Researcher: The target is a 3-dehydroquinate dehydratase family protein from Lactobacillus iners.

Target sequence: MQNYEEIIFNNLEKRKVIINQKTTEPEIIAQALKCNNLSQMMEWRIDYYEHATEIDRLLALNQQIHQQAPQLQILTTFRSQKLGGKTELCSEDAYLNLVELLINFNFGTAIDIELDHTPDRVNDLIKKAKNKHLLIREYHN

Starting nanobody: QVQLQESGGGLVQAGGSLRLSCAASGSLSPGFVMGWYRQAPGKQREFVAISSDVIINYAGSVKGRFTISRDNAKNTVYLQMNSLEPEDTAVYYCNVLDIYGQYWGQGTQVTVSA

Backbone model:
């Protein structure tokens, strides 16, 4: 059974996504291929990935997903631990830097941004995402 | 607590080549990547290339002309820049990327004359 969720993008647009909470690279890719075959948008919960803090492996996995599922629309989400995520980061700066990386390296067609962080940094991330024409899920408590 | 030292910049005619290098020292977290960014006058800093044991990636504007490589024993990254164009003129910054953020060198000037 697929894990579906309704998500509001840009504070206006509702879409259904299939949630990918897999932990290993083969499982994450297999779920992405399933979503691609179904022509369904996928939310990639990066915080479930067992190597989420190893930036080289994260970038390599993103490249593999795009190569194998080139038409897949992806909401990339790193859920911070304070909001129930599965990977501990040492600082707020680490969260913000990771989200910036996801935007800069084109991980998906949509990006999740938690609002309960340094306002200037959050605003900069939103601006970067808009400049890249990403759909934005603004997440808050 | 990562320190970066770049070298290899200079002046070159269009069509020419340069090779940049950057050595990293200090505490690096597992899964870090090294790379290059550049900033032309009046523009924002932009991505050029990254490298690790697992991935190599390039900006579209330099793909096929620039080659990044690494010496893991020395934590040193190189950027071979071929077929240089005046649009490649910029300060080139060495970069280390890990989960705690980005670390930057002081930059090395590359100038490509017509």

How does the nanobody sit?

Modeller: Its CDR loops lie against a mostly helical surface. Numbering each chain sequentially, binder G31 makes backbone hydrogen bonds with target I55 and D56, and binder V33 rests on both. CDR2 covers target D56, L59 and A60, while binder L97 and I99 in CDR3 meet hydrophobic residues including target L98, L101 and F105. Every structure here is computed, and every outcome reflects a predicted interface score, not a measurement.

Researcher: Take that as the reference, replaced whenever a mutant outranks it. What about I to A at position 55 with Y to H at position 100? Binder I55 touches target L59 and A60; Y100 touches target C90 and hydrogen-bonds through its backbone to target N97.

Modeller: The mutant ranks worse and has no reliable pose. Both side chains shrink, so lost packing is plausible, but neither substitution can be singled out.

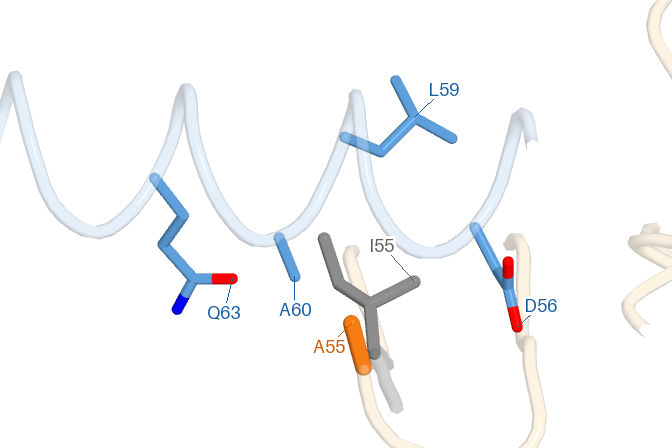
I to A at position 55, overlaid on the reference pose near target D56, L59, A60 and Q63, with the old side chain gray, the new one orange and target residues blue. Only one of the repeated predictions is pictured each time, with dashes for its possible hydrogen bonds; the text follows the consensus of the predictions, so the two can differ.

Researcher: And G to L at position 31 with I to V at position 56? G31 bonds to the backbone of target I55 and D56, whereas binder I56 has no consistent partner.

Modeller: It scores below the reference, and its placement is uncertain. Leucine may crowd the close approach between backbones, though the valine could also contribute.

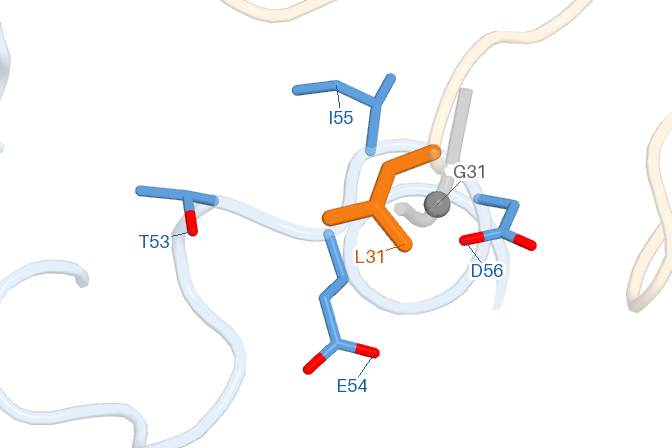
G to L at position 31, beside target T53, E54, I55 and D56.

Researcher: What does G to E at position 31 do alone, at that same backbone contact?

Modeller: It ranks far worse, with no dependable pose. In this arrangement, a long acidic side chain may be hard to fit beside target E54 and D56.

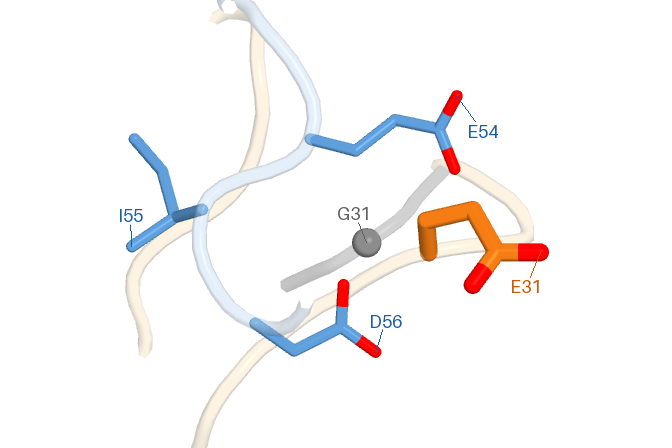
G to E at position 31, overlaid on the reference pose near target E54, I55 and D56.

Researcher: Binder I50 only grazes target L59 and F105. How does I to Q at position 50 fare?

Modeller: This is expected to be a far weaker binder, and no clear pose emerges. Such light contact hardly explains the loss; perhaps a polar amide suits that hydrophobic patch poorly, or isoleucine supports the loop.

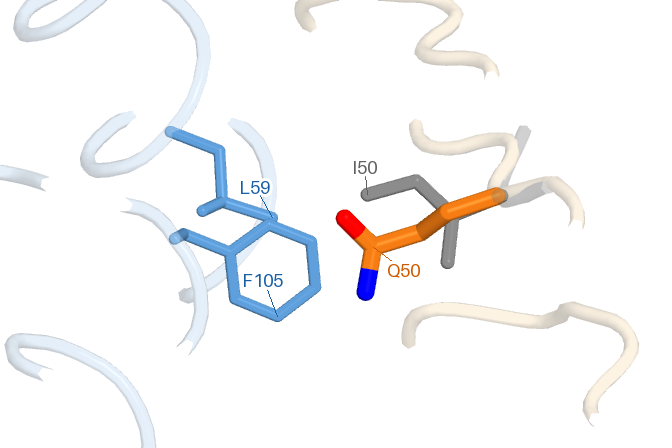
I to Q at position 50, overlaid on the reference pose near target L59 and F105.

Researcher: What about V to M at position 33 with I to F at position 99? V33 lies against target I55 and D56, and I99 against target T53, L89 and L98.

Modeller: The pair is inferior by the score and cannot be placed confidently. Both residues grow, so either might overfill its space.

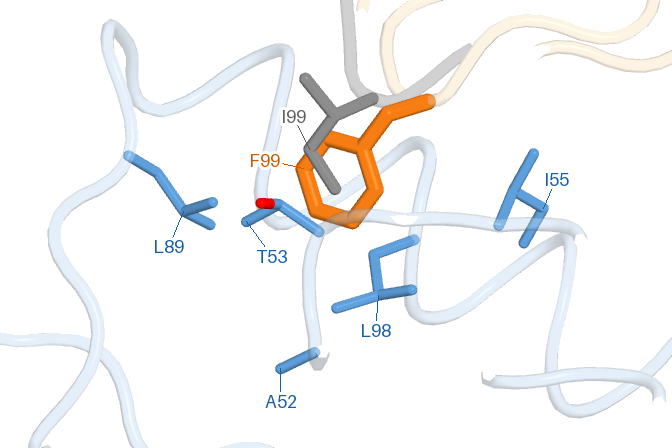
I to F at position 99, among target T53, I55, L89 and L98.

Researcher: Binder D53 has no lasting target contact. What follows from D to S at position 53?

Modeller: It ranks better and becomes the reference. S53 just brushes target D56, so the gain probably comes from removing a negative charge near that aspartate.

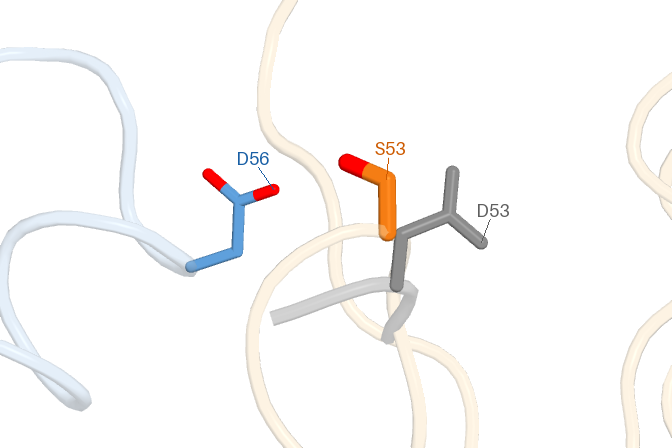
D to S at position 53, beside target D56.

Researcher: Consider V to A at position 33 with I to Q at position 55. V33 contacts target I55 and D56, and binder I55 contacts target L59 and A60.

Modeller: This scores far above the reference, and both substitutions carry forward. The nanobody shifts: A33 meets target F105, while Q55 lies against target Q63 and F105 and hydrogen-bonds to the latter's backbone. Framework Y37 gains hydrogen bonds to target E100, N104 and K128. Binder G31 loses its backbone bonds, and S52 leaves target D56. The new seating probably explains the gain, though the substitutions' shares are unknown.

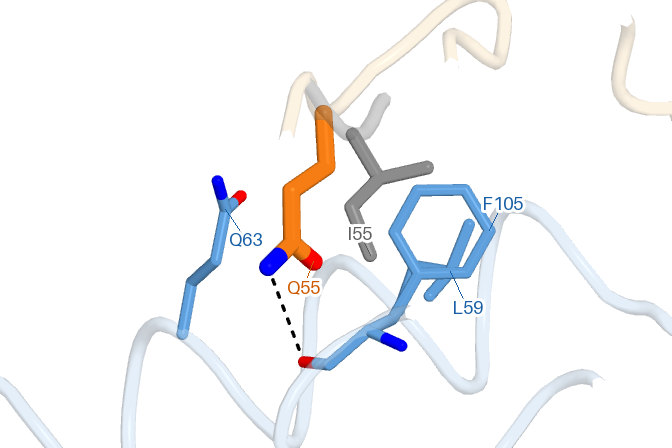
I to Q at position 55 near target L59, Q63 and F105, with the old binder overlaid on the new pose.

Researcher: And V to S at position 54 with Q to I at position 55? V54 touches target D56 and L59, its backbone bonding to target Q63; Q55 has the contacts you just described.

Modeller: The mutant ranks far worse and lacks a trustworthy pose. Isoleucine cannot make glutamine's side-chain hydrogen bond, and its branched shape may fit this seating poorly, but serine changes the loop too.

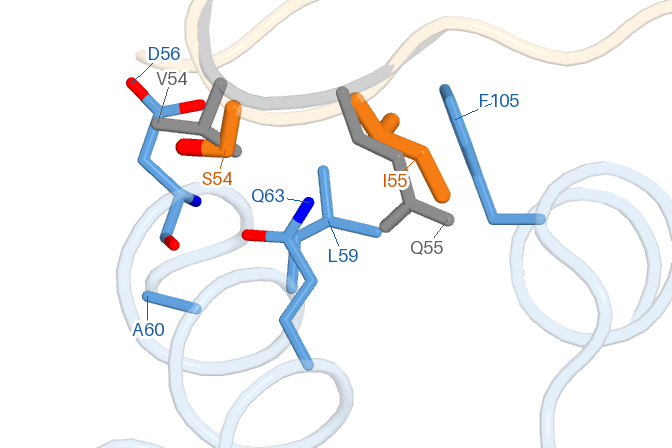
Q to I at position 55 and V to S at position 54, overlaid on the reference pose near target D56, L59, Q63 and F105.

Researcher: How about N to L at position 57 with L to T at position 97? Binder N57 hydrogen-bonds to target N106 and the backbone of N104; binder L97 rests on target N97, E100 and L101.

Modeller: It is far inferior by the score. L57 now meets target A60 and Q64, and T97 meets target I55, L59 and L101. The pose slips toward the original: G31's backbone bonds return, while A33 loses target F105 and Y37 loses target E100 and N104. Removing polar bonds at 57 or hydrophobic bulk at 97 could each unsettle the newer seating.

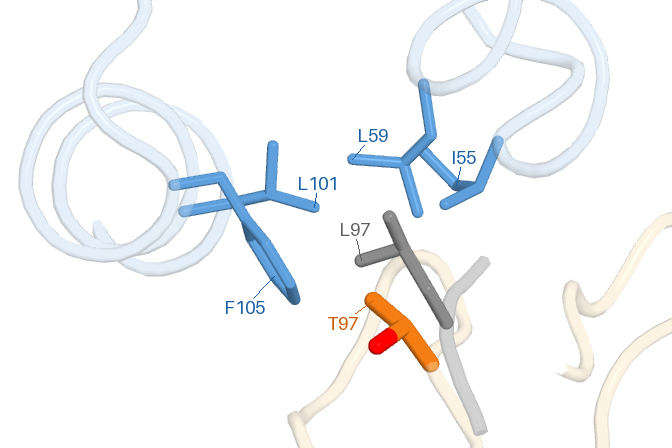
L to T at position 97 near target I55, L59, L101 and F105, with the old binder overlaid on the new pose.

Researcher: Binder Y100 touches target C90, and Q102 hydrogen-bonds to target E100. What happens with Y to R at position 100 and Q to G at position 102?

Modeller: They score far below the reference. R100 keeps the C90 contact and bonds through its backbone to target N97, which G102 only skims. Again the pose shifts, restoring G31's bonds at the cost of those A33 and Y37 contacts. Losing the bond to target E100 may be responsible, although arginine's effect is not isolated.

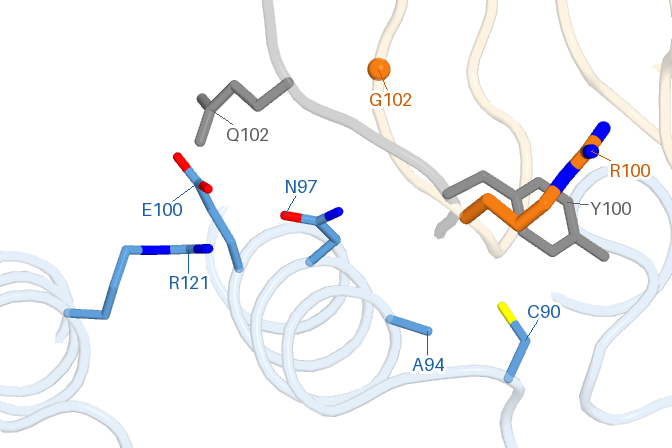
Y to R at position 100 and Q to G at position 102, near target C90, N97, E100 and R121.

Researcher: What of S to T at position 52 with G to D at position 101? S52 sits against target F105, and binder G101 lightly touches target N97.

Modeller: A much weaker binder is expected. T52 hydrogen-bonds to target D56 and contacts target L59 and F105, while D101 remains peripheral. However, A33 loses target F105, Y37 loses target E100 and V54 loses target L59. The local gains apparently fail to repay losses elsewhere.

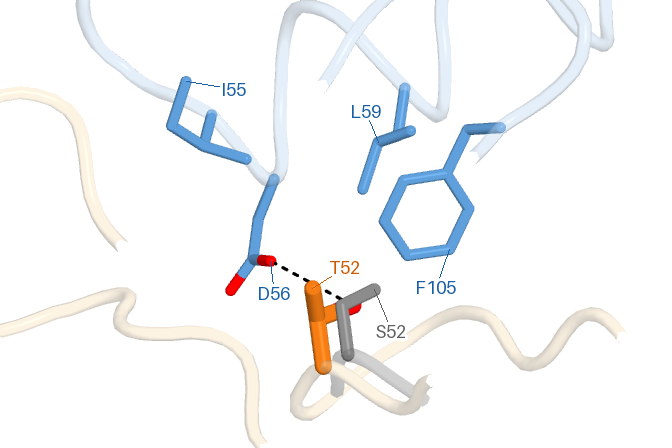
S to T at position 52, near target I55, D56, L59 and F105.

Researcher: Binder D98 makes only glancing contact with target N97 and L101. How does D to S at position 98 compare?

Modeller: It is superior by the score and is kept. S98 touches the same residues just as lightly, and binder V54 adds contact with target A60. The contacts explain little; shedding negative charge near a helix bearing target E100 may help.

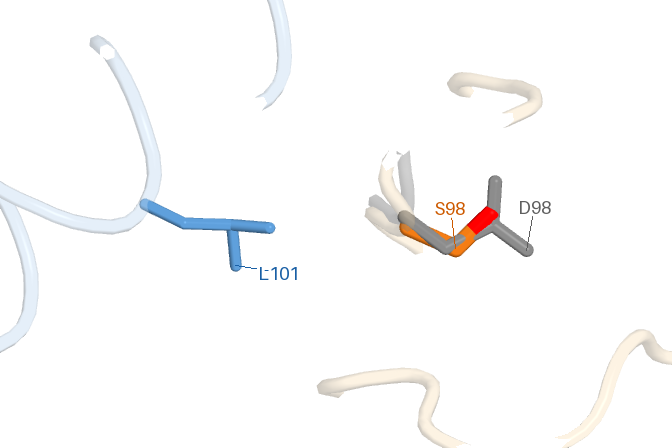
D to S at position 98, beside target L101.

Researcher: And V to S at position 54 with N to S at position 57? V54 now touches target D56, L59 and A60, while N57 bonds to target N104 and N106.

Modeller: This ranks better, giving a new reference. S54 has no stable contact, but S57 keeps both hydrogen bonds and also nestles against target F105. Binder Q55 leaves F105 and bonds to the backbone of target L59. A smaller polar residue may fit position 57 more closely, though the credit is shared. Since S54 is tolerated here, its earlier partner, isoleucine at 55, looks the likelier cause of that loss.

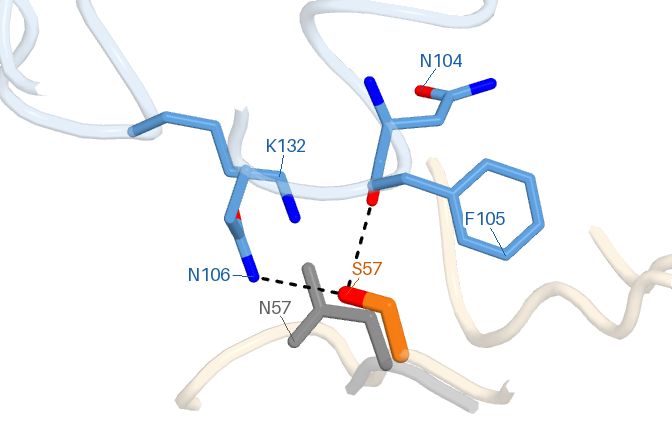
N to S at position 57, near target N104, F105, N106 and K132.

Researcher: What about Q to F at position 55 with I to L at position 99? Besides that bond, Q55 touches target L59 and Q63. I99 contacts target T53, I55, A94 and L98, with a backbone bond to target N97.

Modeller: The mutant ranks about level, so the reference stays. F55 covers target L59, A60, Q63 and F105, and L99 retains all of isoleucine's partners except A94. Extra packing may offset the lost hydrogen bond.

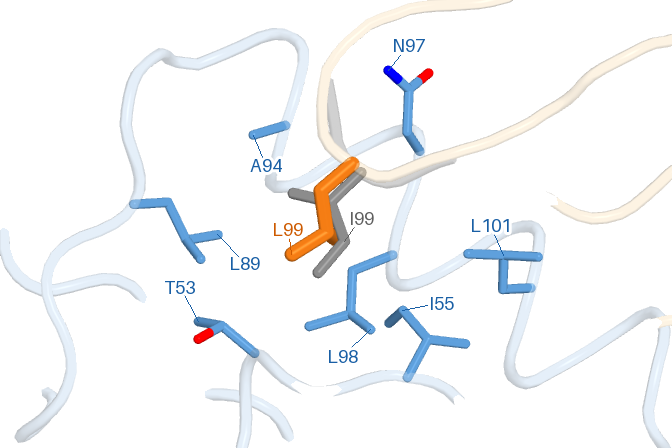
I to L at position 99, among target T53, I55, A94, N97 and L98.

Researcher: Binder G31 now merely brushes target I55 and D56, and Y100 still rests on target C90. How do G to D at position 31 and Y to T at position 100 fare?

Modeller: They score about the same and are not kept. D31 touches target I55 and hydrogen-bonds to the backbone of target I55 and D56, but sits near D56's like charge. T100 scarcely reaches target C90 and N97. Gains and costs may cancel, and this seating may leave more room at 31 than the original.

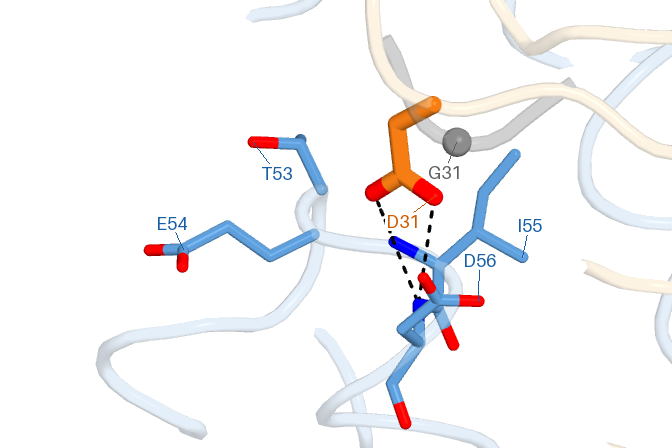
G to D at position 31, beside target T53, E54, I55 and D56.

Researcher: And S to T at position 51 with L to Q at position 97? S51 grazes target F105, while L97 lies across target N97, E100 and L101.

Modeller: That ranks worse. T51 still only grazes F105. Q97 keeps target L101 and hydrogen-bonds to target N104, but leucine's other packing goes, and binder I99 loses target T53. As with threonine earlier, a polar replacement may serve position 97 poorly, though neither appears alone.

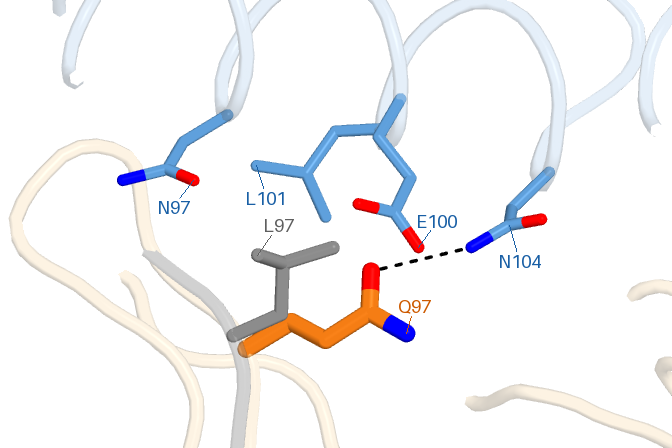
L to Q at position 97, near target N97, E100, L101 and N104.

Researcher: Which design is best overall?

Modeller: The one carrying A33, S53, S54, Q55, S57 and S98. It ranks far better than the start, with a confidently predicted interface.

Final sequence: QVQLQESGGGLVQAGGSLRLSCAASGSLSPGFAMGWYRQAPGKQREFVAISSSSQISYAGSVKGRFTISRDNAKNTVYLQMNSLEPEDTAVYYCNVLSIYGQYWGQGTQVTVSA

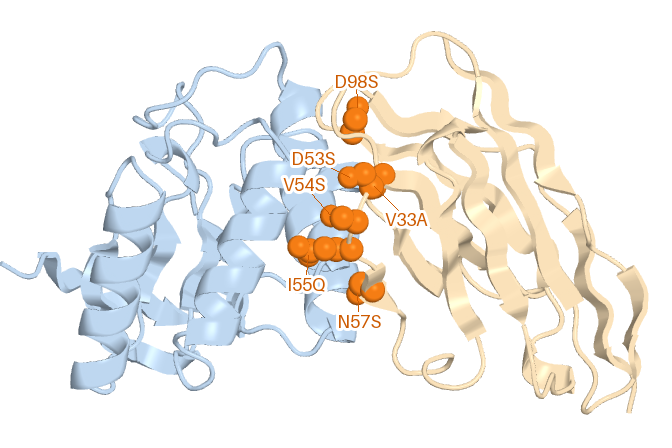
The final complex, with the target pale blue, the binder pale orange and side chains differing from the start as orange spheres.

Researcher: What does this target want from a binder?

Modeller: The predictions favor a seating around target F105, surrounded by binder I50 and the small A33, S52 and S57. Position 57 suits a short polar side chain bonding to target N104 and N106. Position 55 accommodates glutamine, or apparently phenylalanine, against target L59 and Q63. In CDR3, aliphatic residues at 97 and 99 cover target L101 and L98, while Q102 bonds to target E100. The framework contributes too: Y37 bonds to target E100, N104 and K128, Q44 bonds to target K127, and F47 lies against target N104 and K132.

Serine is favored over aspartate at binder positions 53 and 98, with S53 ultimately hydrogen-bonding to target D56. The predictions disfavor glutamate at 31 and glutamine at 50, at least in the starting design. Less certainly, because the evidence comes from pairs, they argue against polar residues at 97 and against substitutions that pull binder A33 and Y37 away from target F105 and E100.